The surface that this binder covered had two parts: the side of a helix and, next to it, an exposed strand with the loop leading into it. It belonged to an ABM domain-containing protein from Chloroflexota, our target, of which the sequence may represent just one domain.

Target sequence: MIVSVLSRKTAITDPDEWDRRAGRLLERLRPLLERQPGFLGIELSHGEGDSMTEVTRWRSLADCQHYVRDGAAATAATISDALLPTAPYPNGAWTRETREVET

The starting design, a minibinder of 85 residues: RRRRLTSAELDDQVKTLLDLALREGPEREKIVLHPEDAEEFLRRLERAAREHPDPPIKVTRRREGDTIIIRFGANPRFEVIIRLD

Computed backbone of the complex, before any changes:
């Protein structure tokens, strides 16, 4: 199983506001992601302060890499930025880590 | 680590990182590779970047212990971090 962990900061520090916006984001994202080959799941987490983490799980590395390359991530990122906007830091304050998890 | 990557998986990894280097994407991409896969990956990445048709992409690398840091001249804000395992 392949796990992709995206970490960034948001303009949202209020946990109740984050819960509302993350819920709306997942409602929009999940149907799109469920159509992607090899998609297994998504989780959103709000860290302390303005931090967030998005975890996506994939059946294979090829499926994960195909999603990252082919613009579906750009559409999801646009929706994500509208609902969970980036904190007022320079563009590129986000990181991704990809790893294989044994099952 | 445990599983070695296939040739197709290495090529997909190279393609993905070059695509990210040529566009506005993450500030950092982290991957974990077996040392022999990292060696082959770097060879393929450097070749693909050098042979890139419009224009060739400069790639620099630096090793710090079990970590390799890769930067791209076309996109200096983007870096790739390889952890050897």
């Amino acid at each position: 199983m392949i796990v992709s962990v995206l970490s960034r900061k948001t303009a949202i520090t209020d946990p109740d506001e984050w819960d509302r916006r993350a819920g709306r984001l997942l409602e929009r994202l999940r149907p799109l992601l469920e159509r992607q080959p090899g998609f297994l799941g998504i989780e959103l987490s709000h860290g302390e302060g303005d931090s967030m983490t998005e975890v996506t799980r994939w059946r294979s590395l090829a499926d994960c890499q195909h999603y990252v390359r082919d613009g579906a991530a750009a559409t999801a990122a646009t929706i994500s930025d509208a609902l969970l906007p980036t904190a007022p830091y320079p563009n590129g304050a986000w990181t991704r880590e990809t790893r294989e998890v044994e099952t | 680590r445990r599983r070695r990557l296939t040739s197709a998986e290495l090529d997909d990894q190279v393609k993905t990182l070059l695509d990210l280097a040529l566009r506005e994407g993450p500030e950092r991409e982290k991957i974990v590779l077996h040392p022999e896969d990292a060696e082959e990956f770097l060879r393929r990445l450097e070749r693909a970047a050098r042979e890139h048709p419009d224009p060739p992409i400069k790639v620099t690398r630096r090793r710090e212990g079990d970590t390799i840091i890769i930067r791209f001249g076309a996109n200096p804000r983007f870096e790739v971090i390889i952890r050897l395992d």

The binder's first helix lay against the target's Leu61, Gln65, Val68 and Arg69, while its first strand ran alongside the target from Trp94 to Thr98. Each trial altered the best binder so far, which we will call the baseline. Nothing was measured: every structure, and every verdict on whether binding rose, fell or held, came from computation.

## Trial 1: positions 23 and 77

Grafting p.Arg23Gln and p.Arg77Leu onto the baseline loosened its predicted grip on the target. The binder's Arg23 had reached from a loop to hydrogen-bond with the backbone of target Val68, and the shorter glutamine found no lasting partner. Leu77 settled against target Tyr89, where arginine had only grazed Pro90. The lost bond may have outweighed the new packing, but neither change was tested alone.

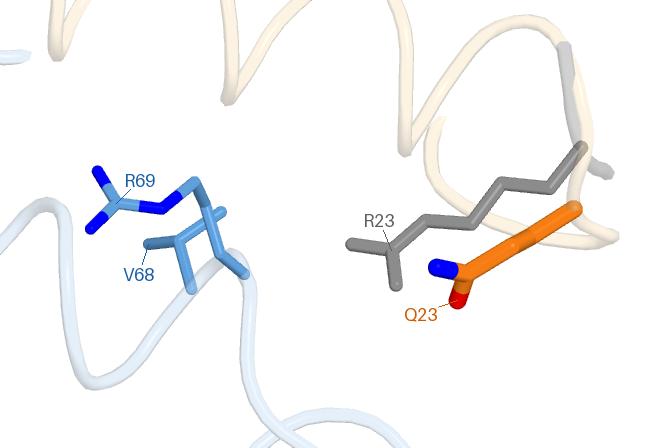
Here is p.Arg23Gln near target Val68 and Arg69, with the old side chain gray, the new one orange and target residues blue. Dashes in these pictures mark polar contacts in a single prediction; the text counts only contacts that most of the models share.

## Trial 2: positions 12, 26, 29 and 30

Together, p.Asp12Tyr, p.Pro26Ala, p.Glu29Leu and p.Lys30Asp appeared highly unfavorable to predicted binding. The variant could not be placed reliably on the target. Previously, the binder's Asp12 and Glu29 had formed salt bridges with target Arg69 and Arg96, Pro26 had rested on Trp94, and Lys30 had lain against Glu97. Removing two acids opposite arginines and adding one beside a glutamate plausibly spoiled the charge match.

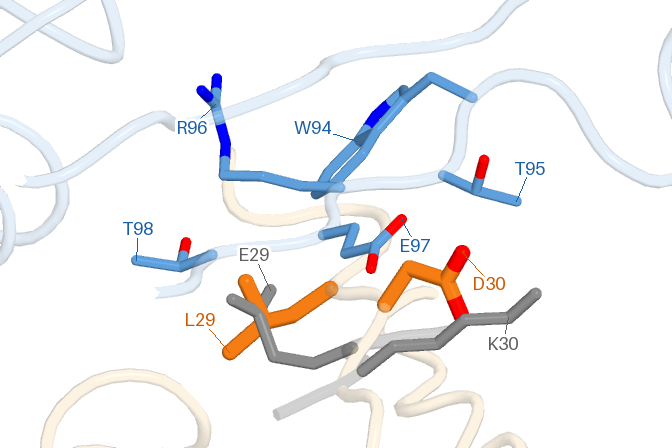
This shows p.Lys30Asp and p.Glu29Leu beside target residues Trp94 through Thr98.

## Trial 3: positions 9, 24, 29 and 30

Swapped into the baseline, p.Glu9Gly, p.Glu24Ile, p.Glu29Asp and p.Lys30Gln severely impaired modelled binding. No trustworthy complex emerged. Glycine removed the binder side chain that had leaned on target Leu61, and it also tends to destabilize helices. Gln30 gave up a positive charge near target Glu97, Asp29 shortened the acid facing Arg96, and position 24 had held no stable contact. The blame could not be apportioned.

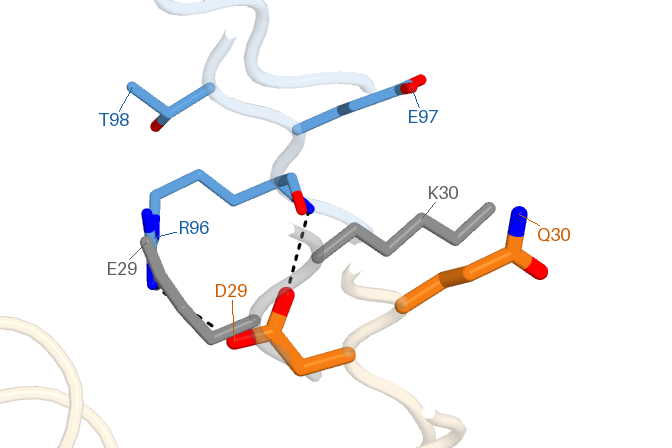
We see p.Lys30Gln and p.Glu29Asp with target Arg96, Glu97 and Thr98.

## Trial 4: positions 2, 5, 24 and 30

When the binder took on p.Arg2Asp, p.Leu5Phe, p.Glu24Tyr and p.Lys30Arg, its expected engagement with the target fell sharply. Its position became uncertain, and the old contacts offered little explanation. Binder residues 2 and 24 had no regular partners, Leu5 only brushed target Leu61, and arginine preserved the charge at 30, whose bonds to the target strand had come from its backbone.

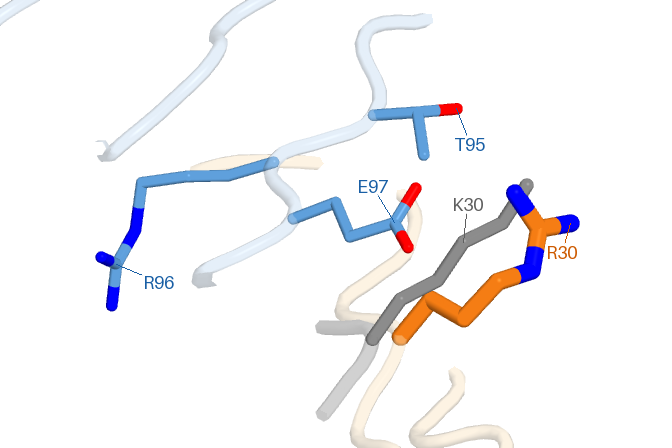
The view is of p.Lys30Arg near target Thr95, Arg96 and Glu97.

## Trial 5: position 29

Introducing p.Glu29Ala into the binder greatly lowered its predicted affinity. Glutamate, in the binder's first strand, had both lain against target Arg96 and paired with its charge; with alanine, no dependable arrangement was found. This side chain evidently mattered, although a cut down to a methyl group could not tell us whether charge, polarity or bulk was responsible.

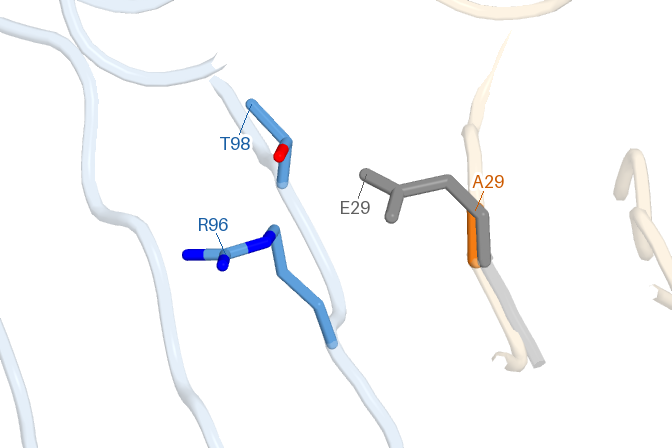
Target Arg96 and Thr98 accompany p.Glu29Ala, with the variant overlaid on the earlier pose.

## Trial 6: position 29

The p.Glu29Asp change was predicted to make the binder neither tighter nor looser. Though a carbon shorter, aspartate kept the packing and the salt bridge with target Arg96, so exact length seemed negotiable. Elsewhere, the binder's Gln13 replaced Glu9 against target Leu61, and its Thr16 lost a hydrogen bond to Gln65. The starting design remained the baseline.

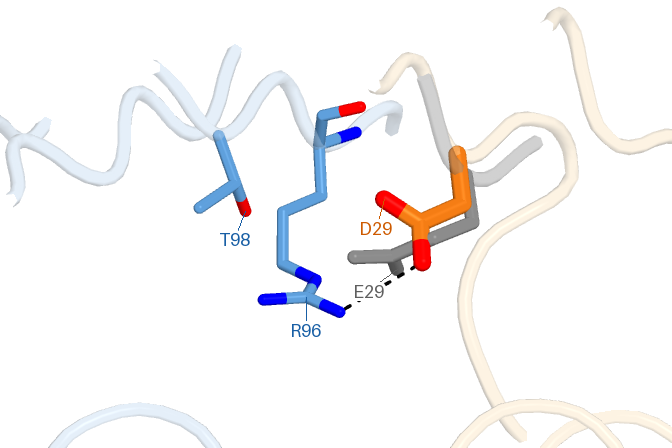
Here p.Glu29Asp appears with target Arg96 and Thr98.

## Trial 7: position 5

Grafting p.Leu5Ile onto the baseline weakened its modelled hold on the target. Leu5, in the loop before the binder's first helix, had made only glancing contact with target Leu61, and the isoleucine variant had no well-defined placement. So faint a contact did not explain the result; branching nearer the backbone may have disturbed the binder's own shape.

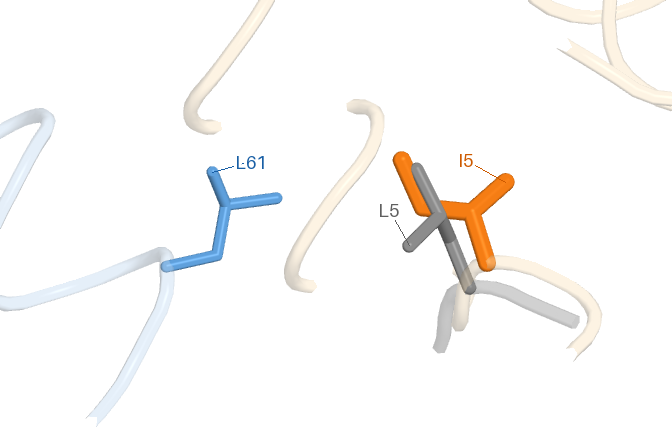
This is p.Leu5Ile next to target Leu61.

## Trial 8: positions 15 and 29

Placed in the baseline, p.Lys15Pro and p.Glu29Leu seemed very unfavorable to computed binding. The binder's Lys15 had lain against target Arg69 despite their like charges. Proline removed that repulsion, but within a helix it tends to break the backbone hydrogen bonding, while leucine offered target Arg96 no polar partner. Either could explain why no convincing complex formed.

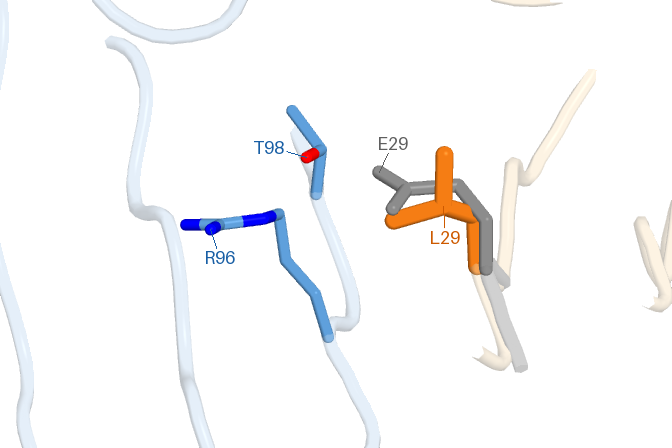
Target Arg96 and Thr98 are drawn with p.Glu29Leu, the variant superimposed on the earlier pose.

## Trial 9: position 31

Swapped into the baseline, p.Ile31Arg boosted predicted binding. Isoleucine, in the binder's first strand, had made no persistent contact. The longer, polar arginine lay against target Thr98 and hydrogen-bonded to it, probably extending the useful interface. The binder's helix adjusted too: Asp12 gained a hydrogen bond to target Gln65 as Thr16 lost its own, and Asp12's backbone bond to Arg69 and Glu9's packing on Leu61 faded. This became the baseline.

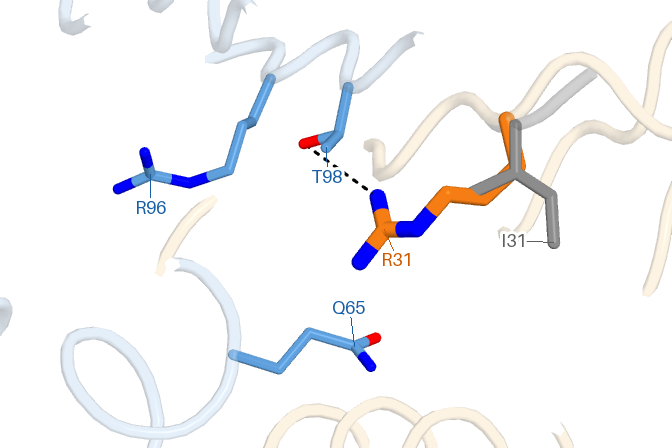
We see p.Ile31Arg among target Gln65, Arg96 and Thr98.

## Trial 10: positions 2, 9, 16 and 26

With p.Arg2Asn, p.Glu9Arg, p.Thr16Val and p.Pro26Trp, the binder's expected engagement was badly impaired. Its placement was unresolved. Binder Thr16 had nestled among target Gln65, Val68 and Arg69, hydrogen-bonding to the arginine, and valine matches that shape without the hydroxyl. Tryptophan added considerable bulk where proline had met target Trp94, whereas positions 2 and 9 had scarcely touched the target. No single culprit was isolated.

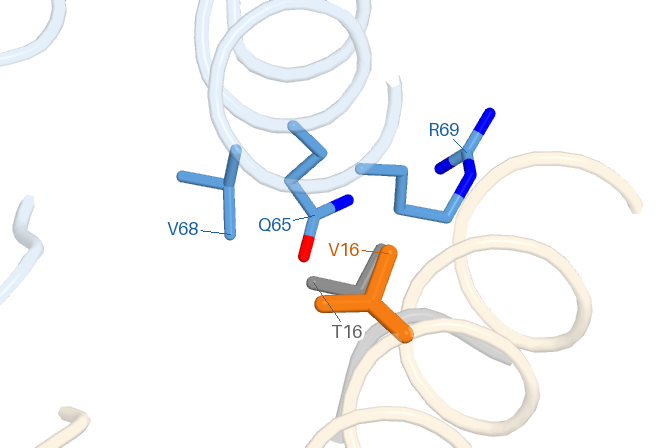
Laid onto the earlier pose, the variant shows p.Thr16Val with target Gln65, Val68 and Arg69.

## Trial 11: position 29

Introducing p.Glu29Gln left the binder's predicted affinity about where it was. Glutamine still lay against target Arg96, but without a salt bridge, so the charge appeared dispensable here. With aspartate tolerated earlier and alanine not, the likeliest requirement was a polar side chain large enough to meet the arginine. The baseline kept its glutamate.

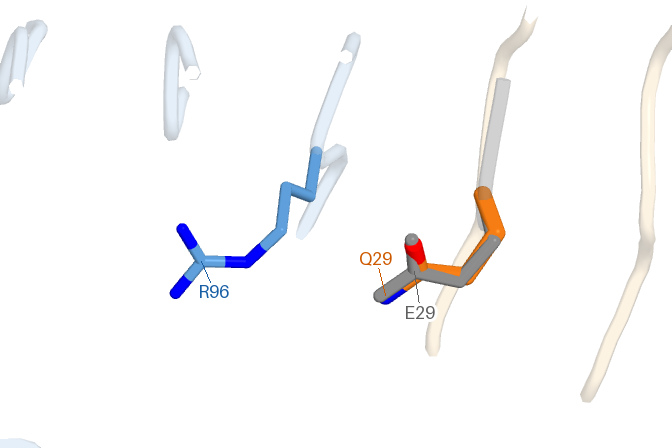
Here is p.Glu29Gln beside target Arg96.

## Trial 12: position 12

The p.Asp12Ala change made for a much looser binder in the predictions. From the binder's helix, aspartate had formed a salt bridge with target Arg69 and a hydrogen bond with Gln65; alanine merely skimmed Gln65. Binder Thr16 also lost its bond to Arg69. Although the binder's Asp19 picked up a salt bridge to that arginine, it apparently could not substitute for an acid at 12.

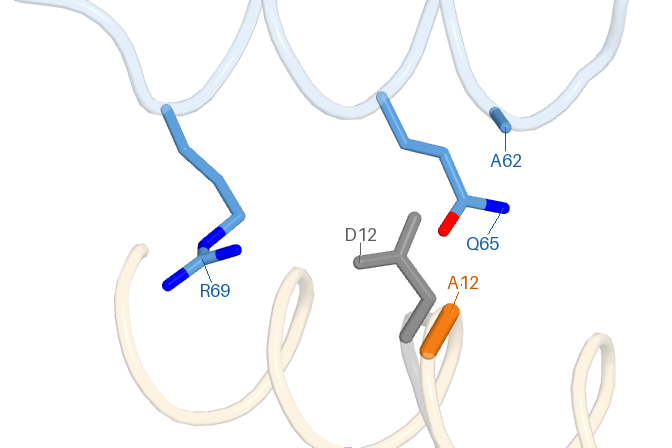
This shows p.Asp12Ala with target Ala62, Gln65 and Arg69.

## Trial 13: positions 15 and 29

Grafting p.Lys15Arg and p.Glu29Gln onto the baseline greatly loosened its computed grip. The old binder residues had lain against target Arg69 and Arg96, respectively, but neither replacement held a contact, and binder Asp12 lost its bond to Gln65. Since Gln29 alone had been tolerated, suspicion fell on Arg15, with its positive charge near Arg69, or on the combination.

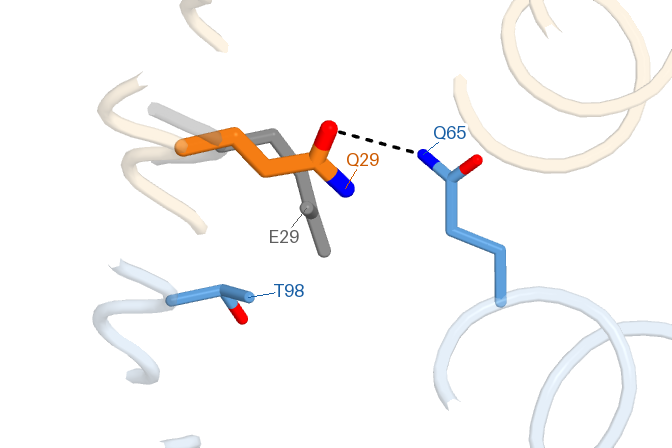
With the old binder laid onto the new pose, p.Glu29Gln is shown with target Gln65 and Thr98.

## Trial 14: positions 30 and 31

The pair p.Lys30Tyr and p.Arg31Ser looked strongly unfavorable to predicted binding. Tyr30 retained lysine's backbone bonds to target Arg96 and Thr98 and its packing on Thr95 and Glu97, though not its charge. The short Ser31 lost arginine's hold on Thr98, the binder shifted, and its Asp12 let go of Gln65. This fitted a role for Arg31 without clearing the tyrosine.

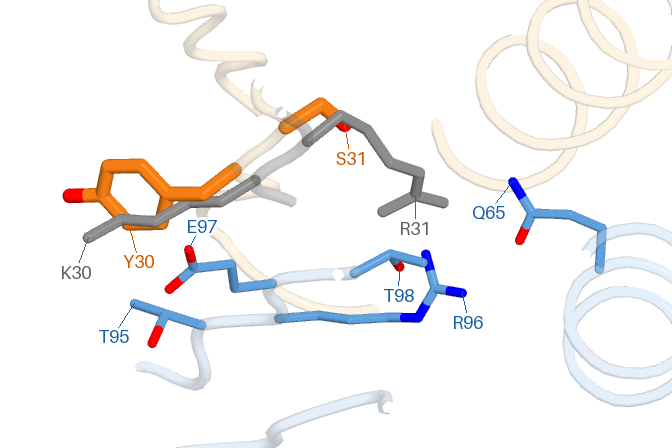
We see p.Lys30Tyr and p.Arg31Ser with target Gln65 and Thr95 through Thr98.

## Trial 15: positions 13, 15, 28 and 29

Swapped in together, p.Gln13Ile, p.Lys15Arg, p.Arg28Thr and p.Glu29Gln strengthened modelled binding. Binder Ile13 packed against target Leu61, a hydrophobic partner that glutamine had hardly reached. Thr28, a residue well suited to strands, lost a hydrogen bond to target Thr95 but kept the packing there and the backbone bonds to Trp94 and Arg96. Arg15 lay against target Arg69, and Gln29 against Arg96, without a salt bridge.

Elsewhere, binder Glu9 regained target Leu61, Thr16 took over from Asp12 in bonding to Gln65, Pro26 moved its packing from Trp94 to Tyr89, and Arg23 released the Val68 backbone. Arg15 and Gln29 had fared badly as a pair, so Ile13, Thr28 or both presumably made the difference. All four changes were carried forward.

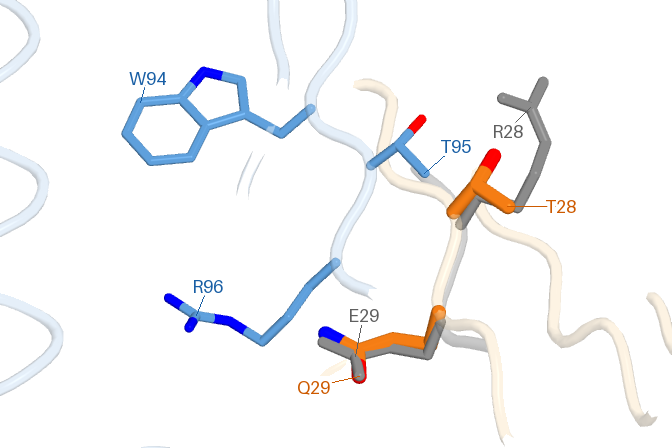
Here p.Arg28Thr and p.Glu29Gln appear with target Trp94, Thr95 and Arg96.

## Trial 16: positions 2 and 25

When the binder took on p.Arg2Val and p.Gly25Lys, its predicted engagement was enhanced. Position 2 had no sustained contact before or after. In the loop preceding the binder's first strand, Lys25 lay against target Trp94, where glycine had offered nothing, and lysine's long, charged side chain suits an aromatic ring. Binder Pro26 gave up its packing on target Ala93 and its backbone bond with Trp94. Lys25 was the more plausible contributor, though not tested alone. Both changes were kept.

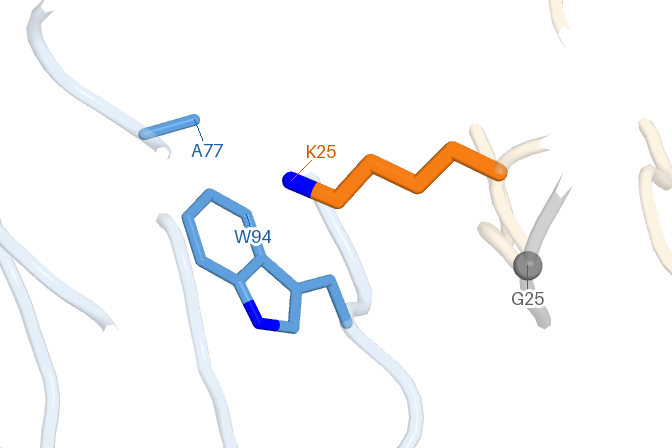
This is p.Gly25Lys with target Ala77 and Trp94.

That gave us the best design overall: RVRRLTSAELDDIVRTLLDLALREKPETQKRVLHPEDAEEFLRRLERAAREHPDPPIKVTRRREGDTIIIRFGANPRFEVIIRLD

It carried p.Arg2Val, p.Gln13Ile, p.Lys15Arg, p.Gly25Lys, p.Arg28Thr, p.Glu29Gln and p.Ile31Arg, had a confidently modelled interface, and was predicted to bind far better than the starting design.

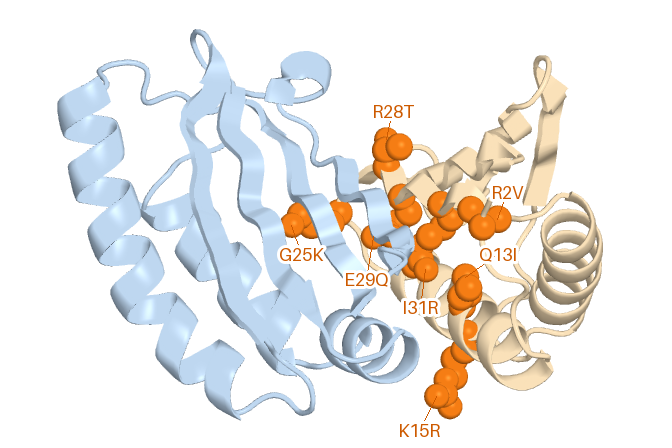
The whole final complex shows the target in pale blue, the binder in pale orange and side chains differing from the start as orange spheres.

So what did this target want? Along its strand, the predictions favored backbone pairing through binder positions 28 and 30, a polar side chain at 29 against target Arg96, and arginine at 31, which ultimately packed on target Thr98 and hydrogen-bonded to Gln65. Along its helix, they favored an acid at binder position 12 facing target Arg69. The best design also placed Thr16 among target Gln65, Val68 and Arg69, hydrophobic Ile13 on Leu61, and Lys25 on Trp94, although none of these was tested alone.

The predictions argued against alanine at binder positions 12 or 29, and isoleucine at 5. More tentatively, since the evidence came from combinations, they favored keeping Lys30 and Arg23, and avoiding a short side chain at 31 or proline and glycine within the first helix.